# A Nanobody Against a uL30-like Ribosomal Protein Domain

A valine ends the target chain, offering a hydrophobic side chain beside a helix rich in glutamate. The target is a large ribosomal subunit protein uL30-like ferredoxin-like fold domain-containing protein from unclassified Candidatus Nanohaloarchaea, possibly just one domain of it, and the binder is a nanobody of 113 residues. Every structure here is computed, and every verdict on binding comes from a prediction, not a measurement.

Target sequence: MIVAVQIRGRVDARDKAKKALDHLGLQNRNQAVLLEDNNAIRGQLSVAKDYITYGTVDEETVENLEEASDTSLETGETVNLSPPSGGFKDTRQQVGQGGSLGERNNMDGLVNKMV

Starting nanobody: DVQLVESGGGLVQPGGSLRLSCAASESTFSKRLMAWYRQGPGEQRELVAVIFRKGNTYYADSVKGRFTISRDNAKNMVYLLMSNLRPEDTAVYYCNRNRNGPWGQGTQVTVSS

The two are predicted to dock like this:
């Protein structure tokens, strides 16, 4: 399973990125979405990478996100989270460059601190 | 309908300890996460600690190793044990089941020499 979290607002995004965010179900900062891990989904994540952070999550993290949603959480559904304490790092740089955007090795640590 | 009553705050010196309590009235308390949030002067409310229904916990980096969240499902209580307090921990502390409210009055913690 993959979780994606929207970090940047989408108002100024190019149409291609907006369409990818729409396909992922992401409209607002700090929304999280639970996704299947397949090539089509990873393609959409790559298109939206300048607005989101994403990575794999374990089963415990999926259960924790379901508790935060107040409803059962299925793939393609969103949950509104809080900003992490202290905020994100640089929201205009990729994780590999010391920022917050793009793919992470996993999302467990981040999303459990954003409930 | 959920009622949340936070207590246990006060004035404490740096390095001191406090134990916050939260009484919740919801009958499904044991089936839900509970969390502590805080709001400092001029700040937005931020997550401090969370405990999930299975008992697993997570903490903000700024408090990890100093604060401990726990719950007593039989009494519908959640607690925050705060140790080695610092001036930057000064805030109103709130408990809730998620970030959307409704919010109680909170309990003021002031860390000052």
């Amino acid at each position: 399973m993959i979780v994606a979290v929207q970090i940047r607002g989408r108002v100024d995004a190019r149409d291609k990125a907006k369409k990818a965010l729409d396909h992922l179900g992401l409209q607002n900062r700090n929304q999280a979405v639970l996704l299947e891990d397949n090539n089509a989904i990873r393609g959409q994540l790559s298109v939206a990478k300048d607005y989101i952070t994403y990575g794999t999550v374990d089963e415990e993290t999926v259960e924790n996100l379901e508790e935060a949603s107040d409803t059962s959480l299925e793939t393609g559904e969103t949950v509104n989270l809080s900003p992490p304490s202290g905020g994100f790092k640089d929201t205009r740089q990729q994780v590999g460059q010391g920022g917050s955007l793009g793919e992470r090795n996993n999302m467990d640590g981040l999303v459990n601190k954003m409930v | 309908d959920v009622q949340l009553v936070e207590s246990g705050g006060g004035l404490v010196q740096p390095g001191g300890s406090l134990r916050l309590s939260c009484a919740a009235s919801e009958s499904t308390f044991s089936k839900r996460l509970m969390a502590w949030y805080r709001q400092g002067p001029g700040e937005q409310r931020e997550l401090v600690a969370v405990i999930f229904r299975k008992g697993n916990t997570y903490y903000a980096d700024s408090v990890k190793g100093r604060f401990t969240i726990s719950r007593d499902n039989a009494k519908n209580m959640v607690y925050l044990l705060m140790s080695n307090l610092r001036p930057e921990d000064t805030a109103v502390y709130y408990c809730n089941r998620n970030r959307n409210g409704p919010w109680g009055q909170g309990t003021q913690v002031t860390v000052s020499s």

Residues are numbered sequentially along each chain, without an antibody numbering scheme. On the target, the site comprises an acidic helix carrying Glu60, Glu63, Asn64, Glu67 and Ala68, the nearby Asp70, a stretch from Asn80 to Ser85, and the chain end from Asn112 to Val115. The nanobody meets it with all three CDR loops and part of its framework. Each mutant is made from the current lead, the best design so far, and compared with it. Substitutions always refer to the nanobody.

## The acidic helix and the stretch around target Asn80

The first mutant carries N56R in CDR2, where Asn56 hydrogen bonds to the target's Glu60 and Asn64. The substitution is predicted to weaken binding, and the starting design remains the lead. No reliable pose emerges. A positive charge might seem a natural partner for a glutamate, but arginine is much longer than asparagine and may not fit this close to the helix.

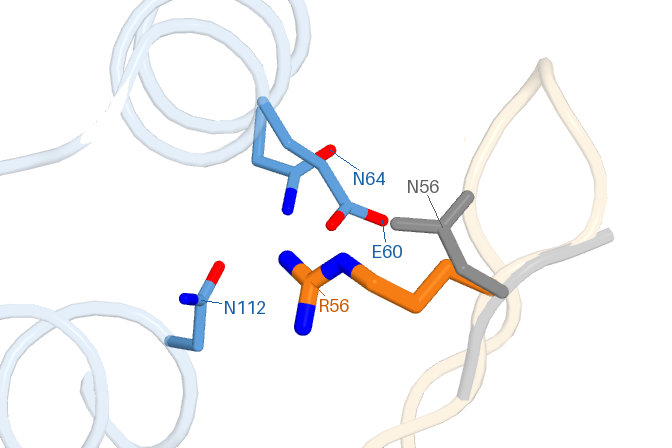
N56R is laid onto the earlier design's pose near Glu60, Asn64 and Asn112, with the old side chain gray, the new one orange and target residues blue. Only one of the repeated predictions is pictured each time, with dashes for its possible hydrogen bonds; the description keeps to bonds found in a majority of the models.

In CDR3, R99H replaces an arginine that hydrogen bonds to the backbone of target Asn80 and rests against Asn80, Leu81 and Ser82. Computed binding goes up, and this mutant becomes the current lead. Histidine makes the same hydrogen bond and touches the same residues, so the contacts alone do not explain the gain. Its compact ring may do the same job with less flexibility to give up.

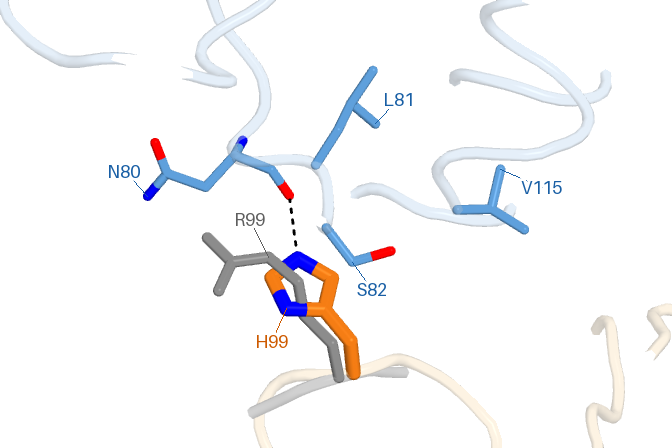
R99H is shown with target Asn80, Leu81, Ser82 and Val115.

L33I alters a CDR1 leucine that lies against the target's Glu67 and Ala68 and hydrogen bonds to Glu67 through its backbone. The result is a large predicted loss, with no dependable model of the complex. Isoleucine matches leucine in size and hydrophobicity but branches closer to the main chain, which suggests that shape matters here.

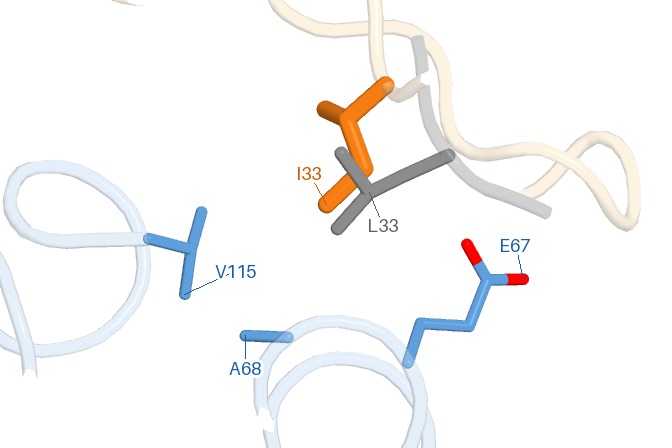
L33I appears beside target Glu67, Ala68 and Val115.

L33N puts a polar amide in place of the same leucine, again facing target Glu67 and Ala68. This mutant scores far below the current lead and cannot be placed on the target with confidence. Asparagine branches where leucine does, but is probably a poor partner for the nonpolar parts of these residues. Leu33 stays.

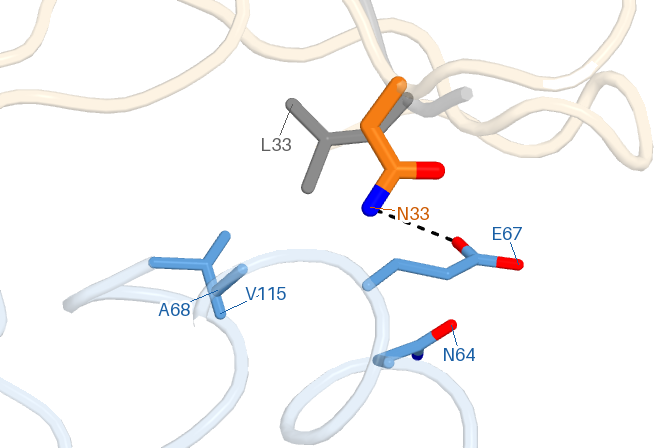
L33N is drawn with target Asn64, Glu67, Ala68 and Val115.

With H99S, a small hydroxyl replaces the ring that bonds to the target's Asn80 backbone and lies along Asn80, Leu81 and Ser82. Predicted binding is weaker, so His99 is kept. The pose is uncertain, but serine is likely too short to span a stretch that both arginine and histidine cover.

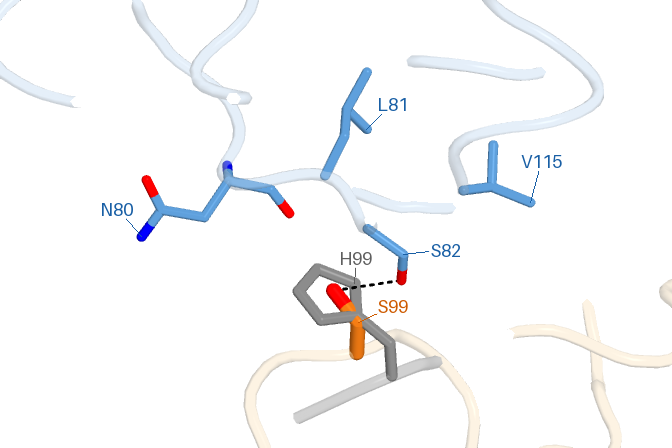
H99S is shown against target Asn80, Leu81, Ser82 and Val115.

N56S shortens the CDR2 asparagine that hydrogen bonds to target Glu60 and Asn64. It is predicted to strengthen binding and is carried forward alongside His99. Ser56 keeps the bond to Glu60 and gives up the one to Asn64. Elsewhere, the nanobody's Leu33 now reaches target Val115, and its Phe52 reaches target Asn112. The smaller side chain may let the two surfaces settle together, gaining packing that outweighs a lost hydrogen bond.

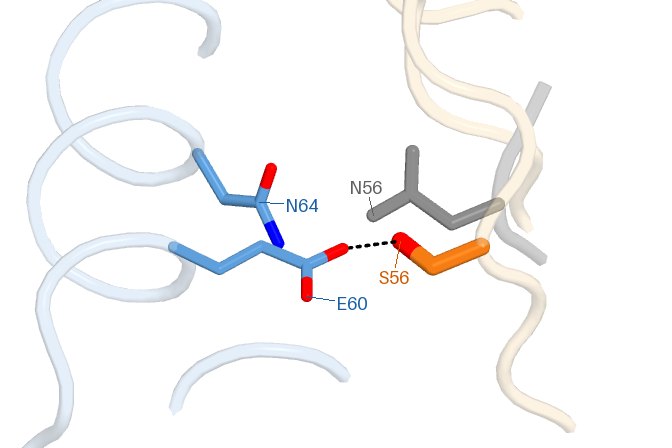
N56S is seen next to target Glu60 and Asn64.

## CDR2 and the target's C-terminus

V50L adds one carbon to a CDR2 valine that sits against the target's terminal Val115. Computed binding drops sharply, no convincing pose is found, and Val50 is retained. The substitution preserves hydrophobicity, so the likely problem is room: a longer side chain could push Val115 away from its other partners.

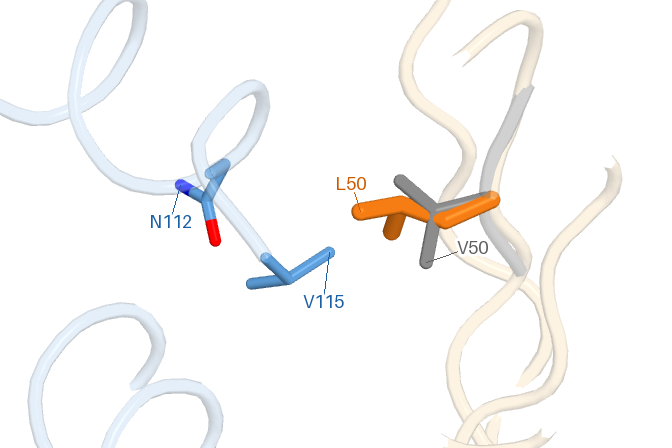
V50L is overlaid on the earlier design's pose, with target Asn112 and Val115.

The nanobody's Tyr58 hydrogen bonds to target Asn112 and leans on Asn112 and Lys113. Substituting it in Y58I is predicted to weaken binding greatly, and the lead is unchanged. The model offers no trustworthy arrangement to inspect. Isoleucine lacks both the hydroxyl and the broad ring, and either could account for the loss.

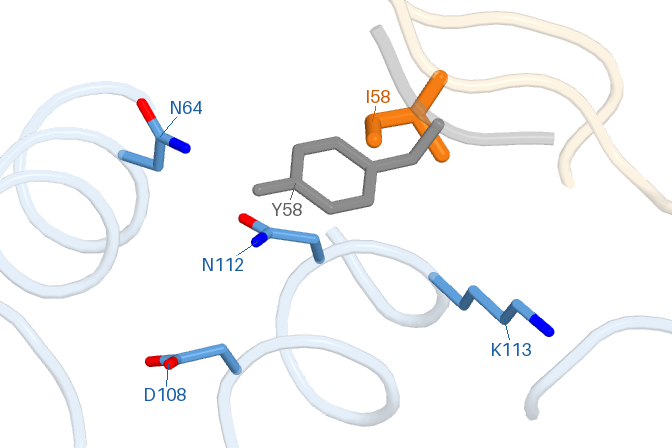
Y58I is pictured among target Asn64, Asp108, Asn112 and Lys113.

The next mutant combines S56D and Y59D in CDR2. Ser56 hydrogen bonds to target Glu60, while Tyr59 only grazes Lys113. The pair scores far below the current lead and is dropped. The nanobody adopts a different pose, in which Asp56 hydrogen bonds to target Ser85 and Asp59 makes no lasting contact. Repulsion between Asp56 and Glu60 is a plausible cause, although the effect of Y59D cannot be separated out.

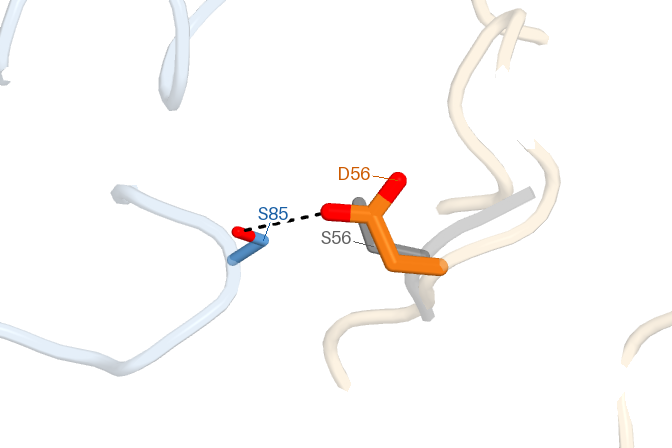
S56D is shown near target Ser85, with the old binder laid onto the new pose.

F52A removes a CDR2 ring that touches the target's Asn64, Glu67, Asn112 and Val115. A large predicted loss follows, and Phe52 stays. Alanine just brushes Asn64 and Glu67, and the pose shifts. The nanobody's Leu33, Leu47 and Ser56 pick up packing against Asn64, Asn112 and Glu60, respectively. However, hydrogen bonds disappear between the Leu33 backbone and target Glu67, between Tyr37 and the target's Val115 backbone, and between Glu46 and target Ser85. By bridging the helix and the chain end, the ring appears to hold the rest of the interface in register.

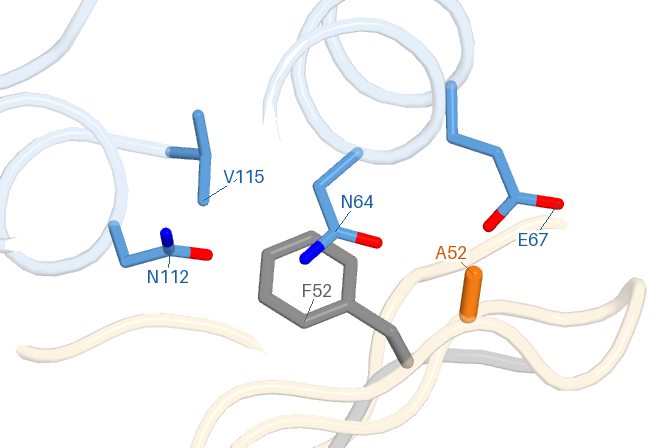
F52A is displayed with target Asn64, Glu67, Asn112 and Val115.

## Around target Glu67 and Glu60

T28D and R53S arrive together. Thr28 in CDR1 has no steady contact with the target, whereas Arg53 in CDR2 forms a salt bridge and a backbone hydrogen bond with target Glu67. Predicted binding is stronger, and both substitutions join the current lead. Asp28 also stays clear of the target. Ser53 keeps the backbone bond and replaces the salt bridge with a side-chain hydrogen bond to Glu67. A short hydroxyl may hold this glutamate more economically than a flexible arginine, but neither substitution is tested alone, so the gain belongs to the pair.

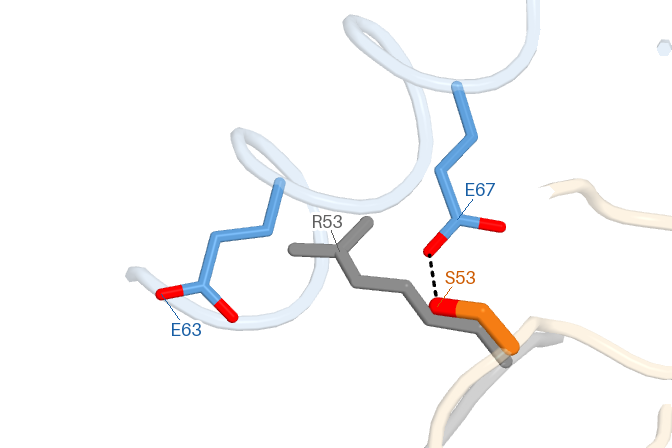
R53S is shown facing target Glu63 and Glu67.

L33M and S53F change two residues that hydrogen bond to target Glu67. Leu33 does so through its backbone while lying against Glu67, Ala68 and Val115, and Ser53 uses both backbone and side chain. Computed binding goes down, and neither substitution is kept. Methionine reproduces leucine's contacts, but Phe53 retains only the backbone bond. The nanobody's Asn100 gains a hydrogen bond to target Asp70, while Phe52 loses touch with Asn112. The missing hydroxyl could explain the decline, though methionine may contribute.

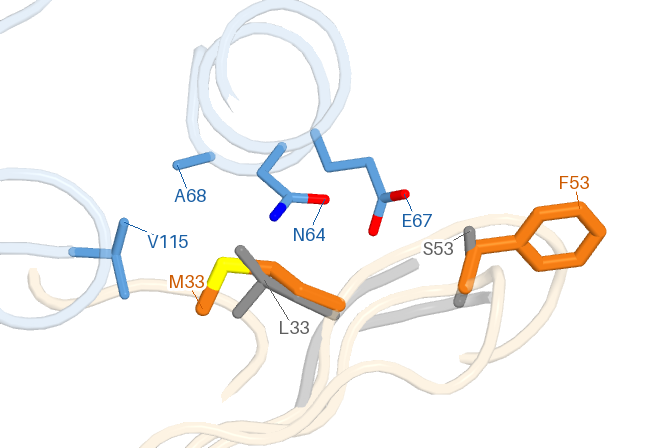
L33M and S53F are drawn with target Asn64, Glu67, Ala68 and Val115.

S56G strips away the side chain that hydrogen bonds to target Glu60. The mutant scores below the current lead, which keeps its serine. Gly56 makes only glancing contact with Glu60, and a salt bridge between the nanobody's Arg97 and target Asp70 is also lost. Small size alone seems insufficient here: the hydroxyl probably provides a useful bond, and glycine may loosen the loop.

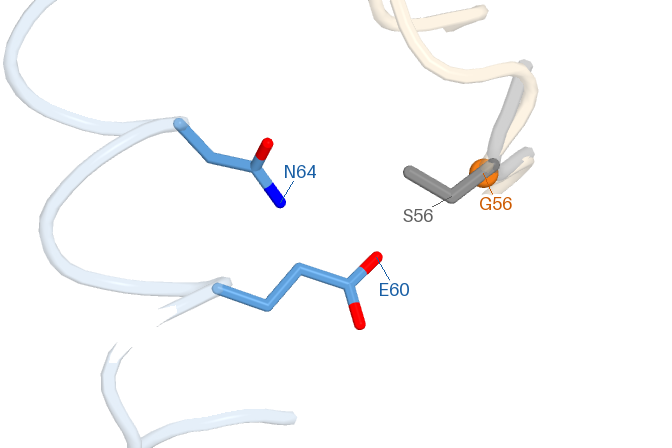
S56G appears alongside target Glu60 and Asn64.

S53R with S56N restores the starting residues at two serines, which hydrogen bond to target Glu67 and Glu60, respectively. Predicted binding is much weaker, so the serines remain. Arg53 regains its salt bridge and packing with Glu67, and Asn56 again bonds to both Glu60 and Asn64, but Phe52 no longer reaches target Asn112. Added polar contacts need not improve a design. These longer side chains may hold CDR2 slightly away from its best fit, in keeping with the earlier result for N56S.

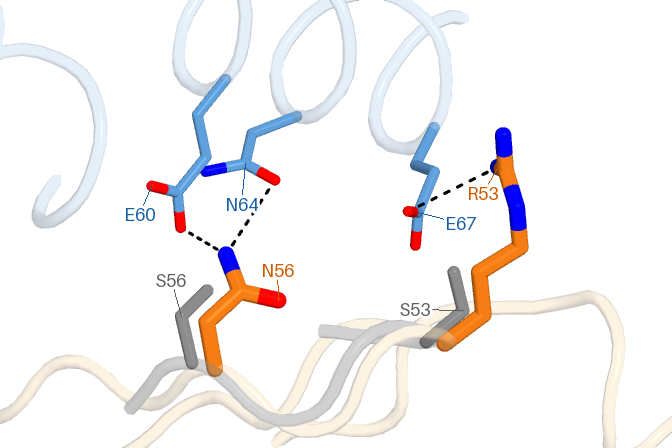
S53R and S56N are shown with target Glu60, Asn64 and Glu67.

Another mutant, S53R with S56R, places arginine at both of the serines that engage target Glu67 and Glu60. It brings a large predicted loss and is set aside without a well-defined pose. The charges complement the helix, yet their bulk probably cannot be accommodated. Arg56 has already been unfavorable alone, although its share of this loss is unknown.

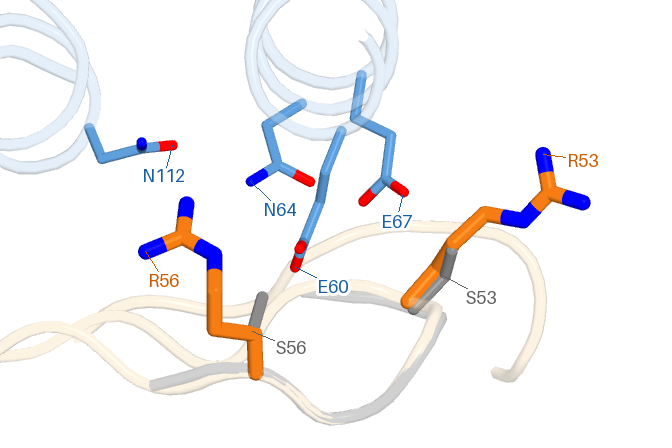
S56R and S53R are superimposed on the earlier design's pose near target Glu60, Asn64, Glu67 and Asn112.

## The nanobody's contacts around target Val115

V50L is tried again, now in a lead containing Asp28 and Ser53, with Val50 still against target Val115. The mutant scores far below the current lead and again lacks a credible pose. The same result in two backgrounds supports the inference that this space suits valine and has little room for leucine.

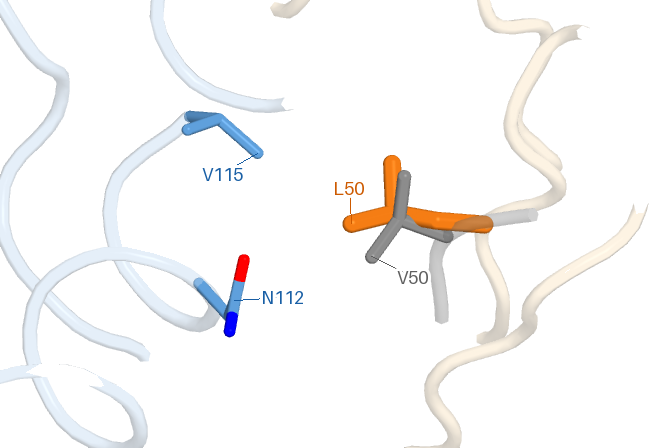
V50L is pictured with target Asn112 and Val115.

F52P exchanges the aromatic ring touching target Asn64, Glu67, Asn112 and Val115 for proline's small aliphatic ring. Computed binding falls steeply, and the lead stands. Pro52 rests only on Asn64. The nanobody's Leu33 also comes to touch Asn64, while Arg97 loses its salt bridge to target Asp70. Like alanine, proline seems unable to bridge the helix and the chain end, and it may also distort the CDR2 backbone.

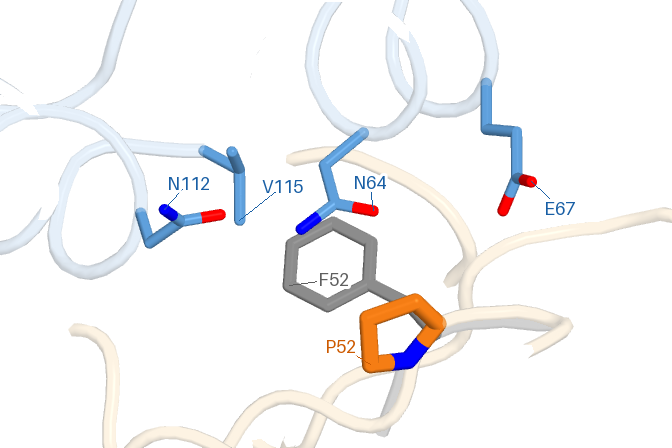
F52P is seen with target Asn64, Glu67, Asn112 and Val115.

L33R and S53H replace the leucine lying against target Glu67, Ala68 and Val115 and the serine that hydrogen bonds to Glu67. Together they are predicted to weaken binding severely, and the complex cannot be modelled with confidence. Arginine would bring charge into a largely nonpolar contact, while histidine would add bulk beside Glu67. Either or both could be responsible.

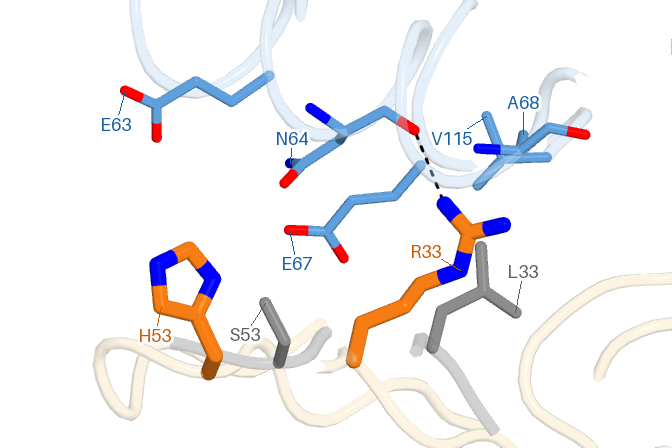
L33R and S53H are shown among target Glu63, Asn64, Glu67, Ala68 and Val115.

## The assembled interface

The best design overall carries T28D, R53S, N56S and R99H. Its predicted binding is much stronger than that of the starting nanobody, and its interface is modelled with moderate confidence.

Final nanobody: DVQLVESGGGLVQPGGSLRLSCAASESDFSKRLMAWYRQGPGEQRELVAVIFSKGSTYYADSVKGRFTISRDNAKNMVYLLMSNLRPEDTAVYYCNRNHNGPWGQGTQVTVSS

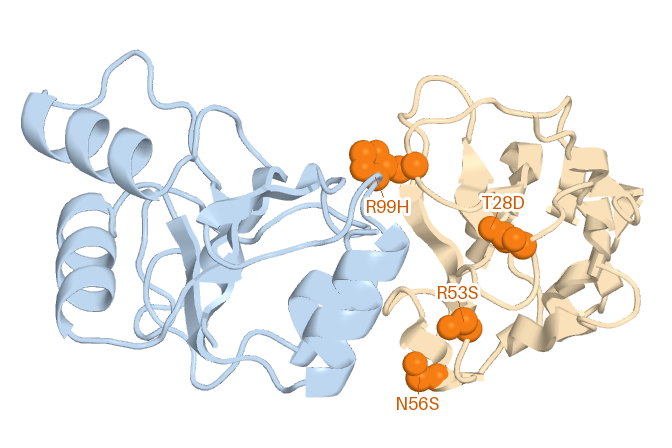
The whole final complex is shown with the target pale blue, the nanobody pale orange and the side chains that differ from the start as orange spheres.

## What the target asks of a binder

The predictions favor a closely fitted hydrophobic core around the target's Val115 and the adjoining helix. On the nanobody, this means leucine at 33, compact valine at 50 and a broad ring, Phe52, joining the helix to the chain end. Tyr58 extends this surface with a ring and a hydrogen bond to target Asn112.

Along the acidic helix, the predictions favor short hydrogen bond donors: Ser56 for target Glu60 and, on evidence from paired substitutions only, Ser53 for target Glu67. At 99, histidine is preferred, bonding to the target's Asn80 backbone and lying against Leu81, Ser82 and Val115.

Other modelled contacts remain untested by substitution. The nanobody's Lys54, Asp61 and Arg97 form salt bridges with target Glu63, Lys113 and Asp70, respectively. In the framework, Tyr37 and Leu47 flank target Val115, and Glu46 bonds to target Ser85.

The computed results argue against isoleucine or polar residues at 33, leucine at 50, loss of the aromatic side chain at 52 or 58, serine at 99, and arginine, glycine or probably aspartate at 56. Despite the negative charge of the helix, the predictions favor close fit and well-placed hydroxyls over added arginines.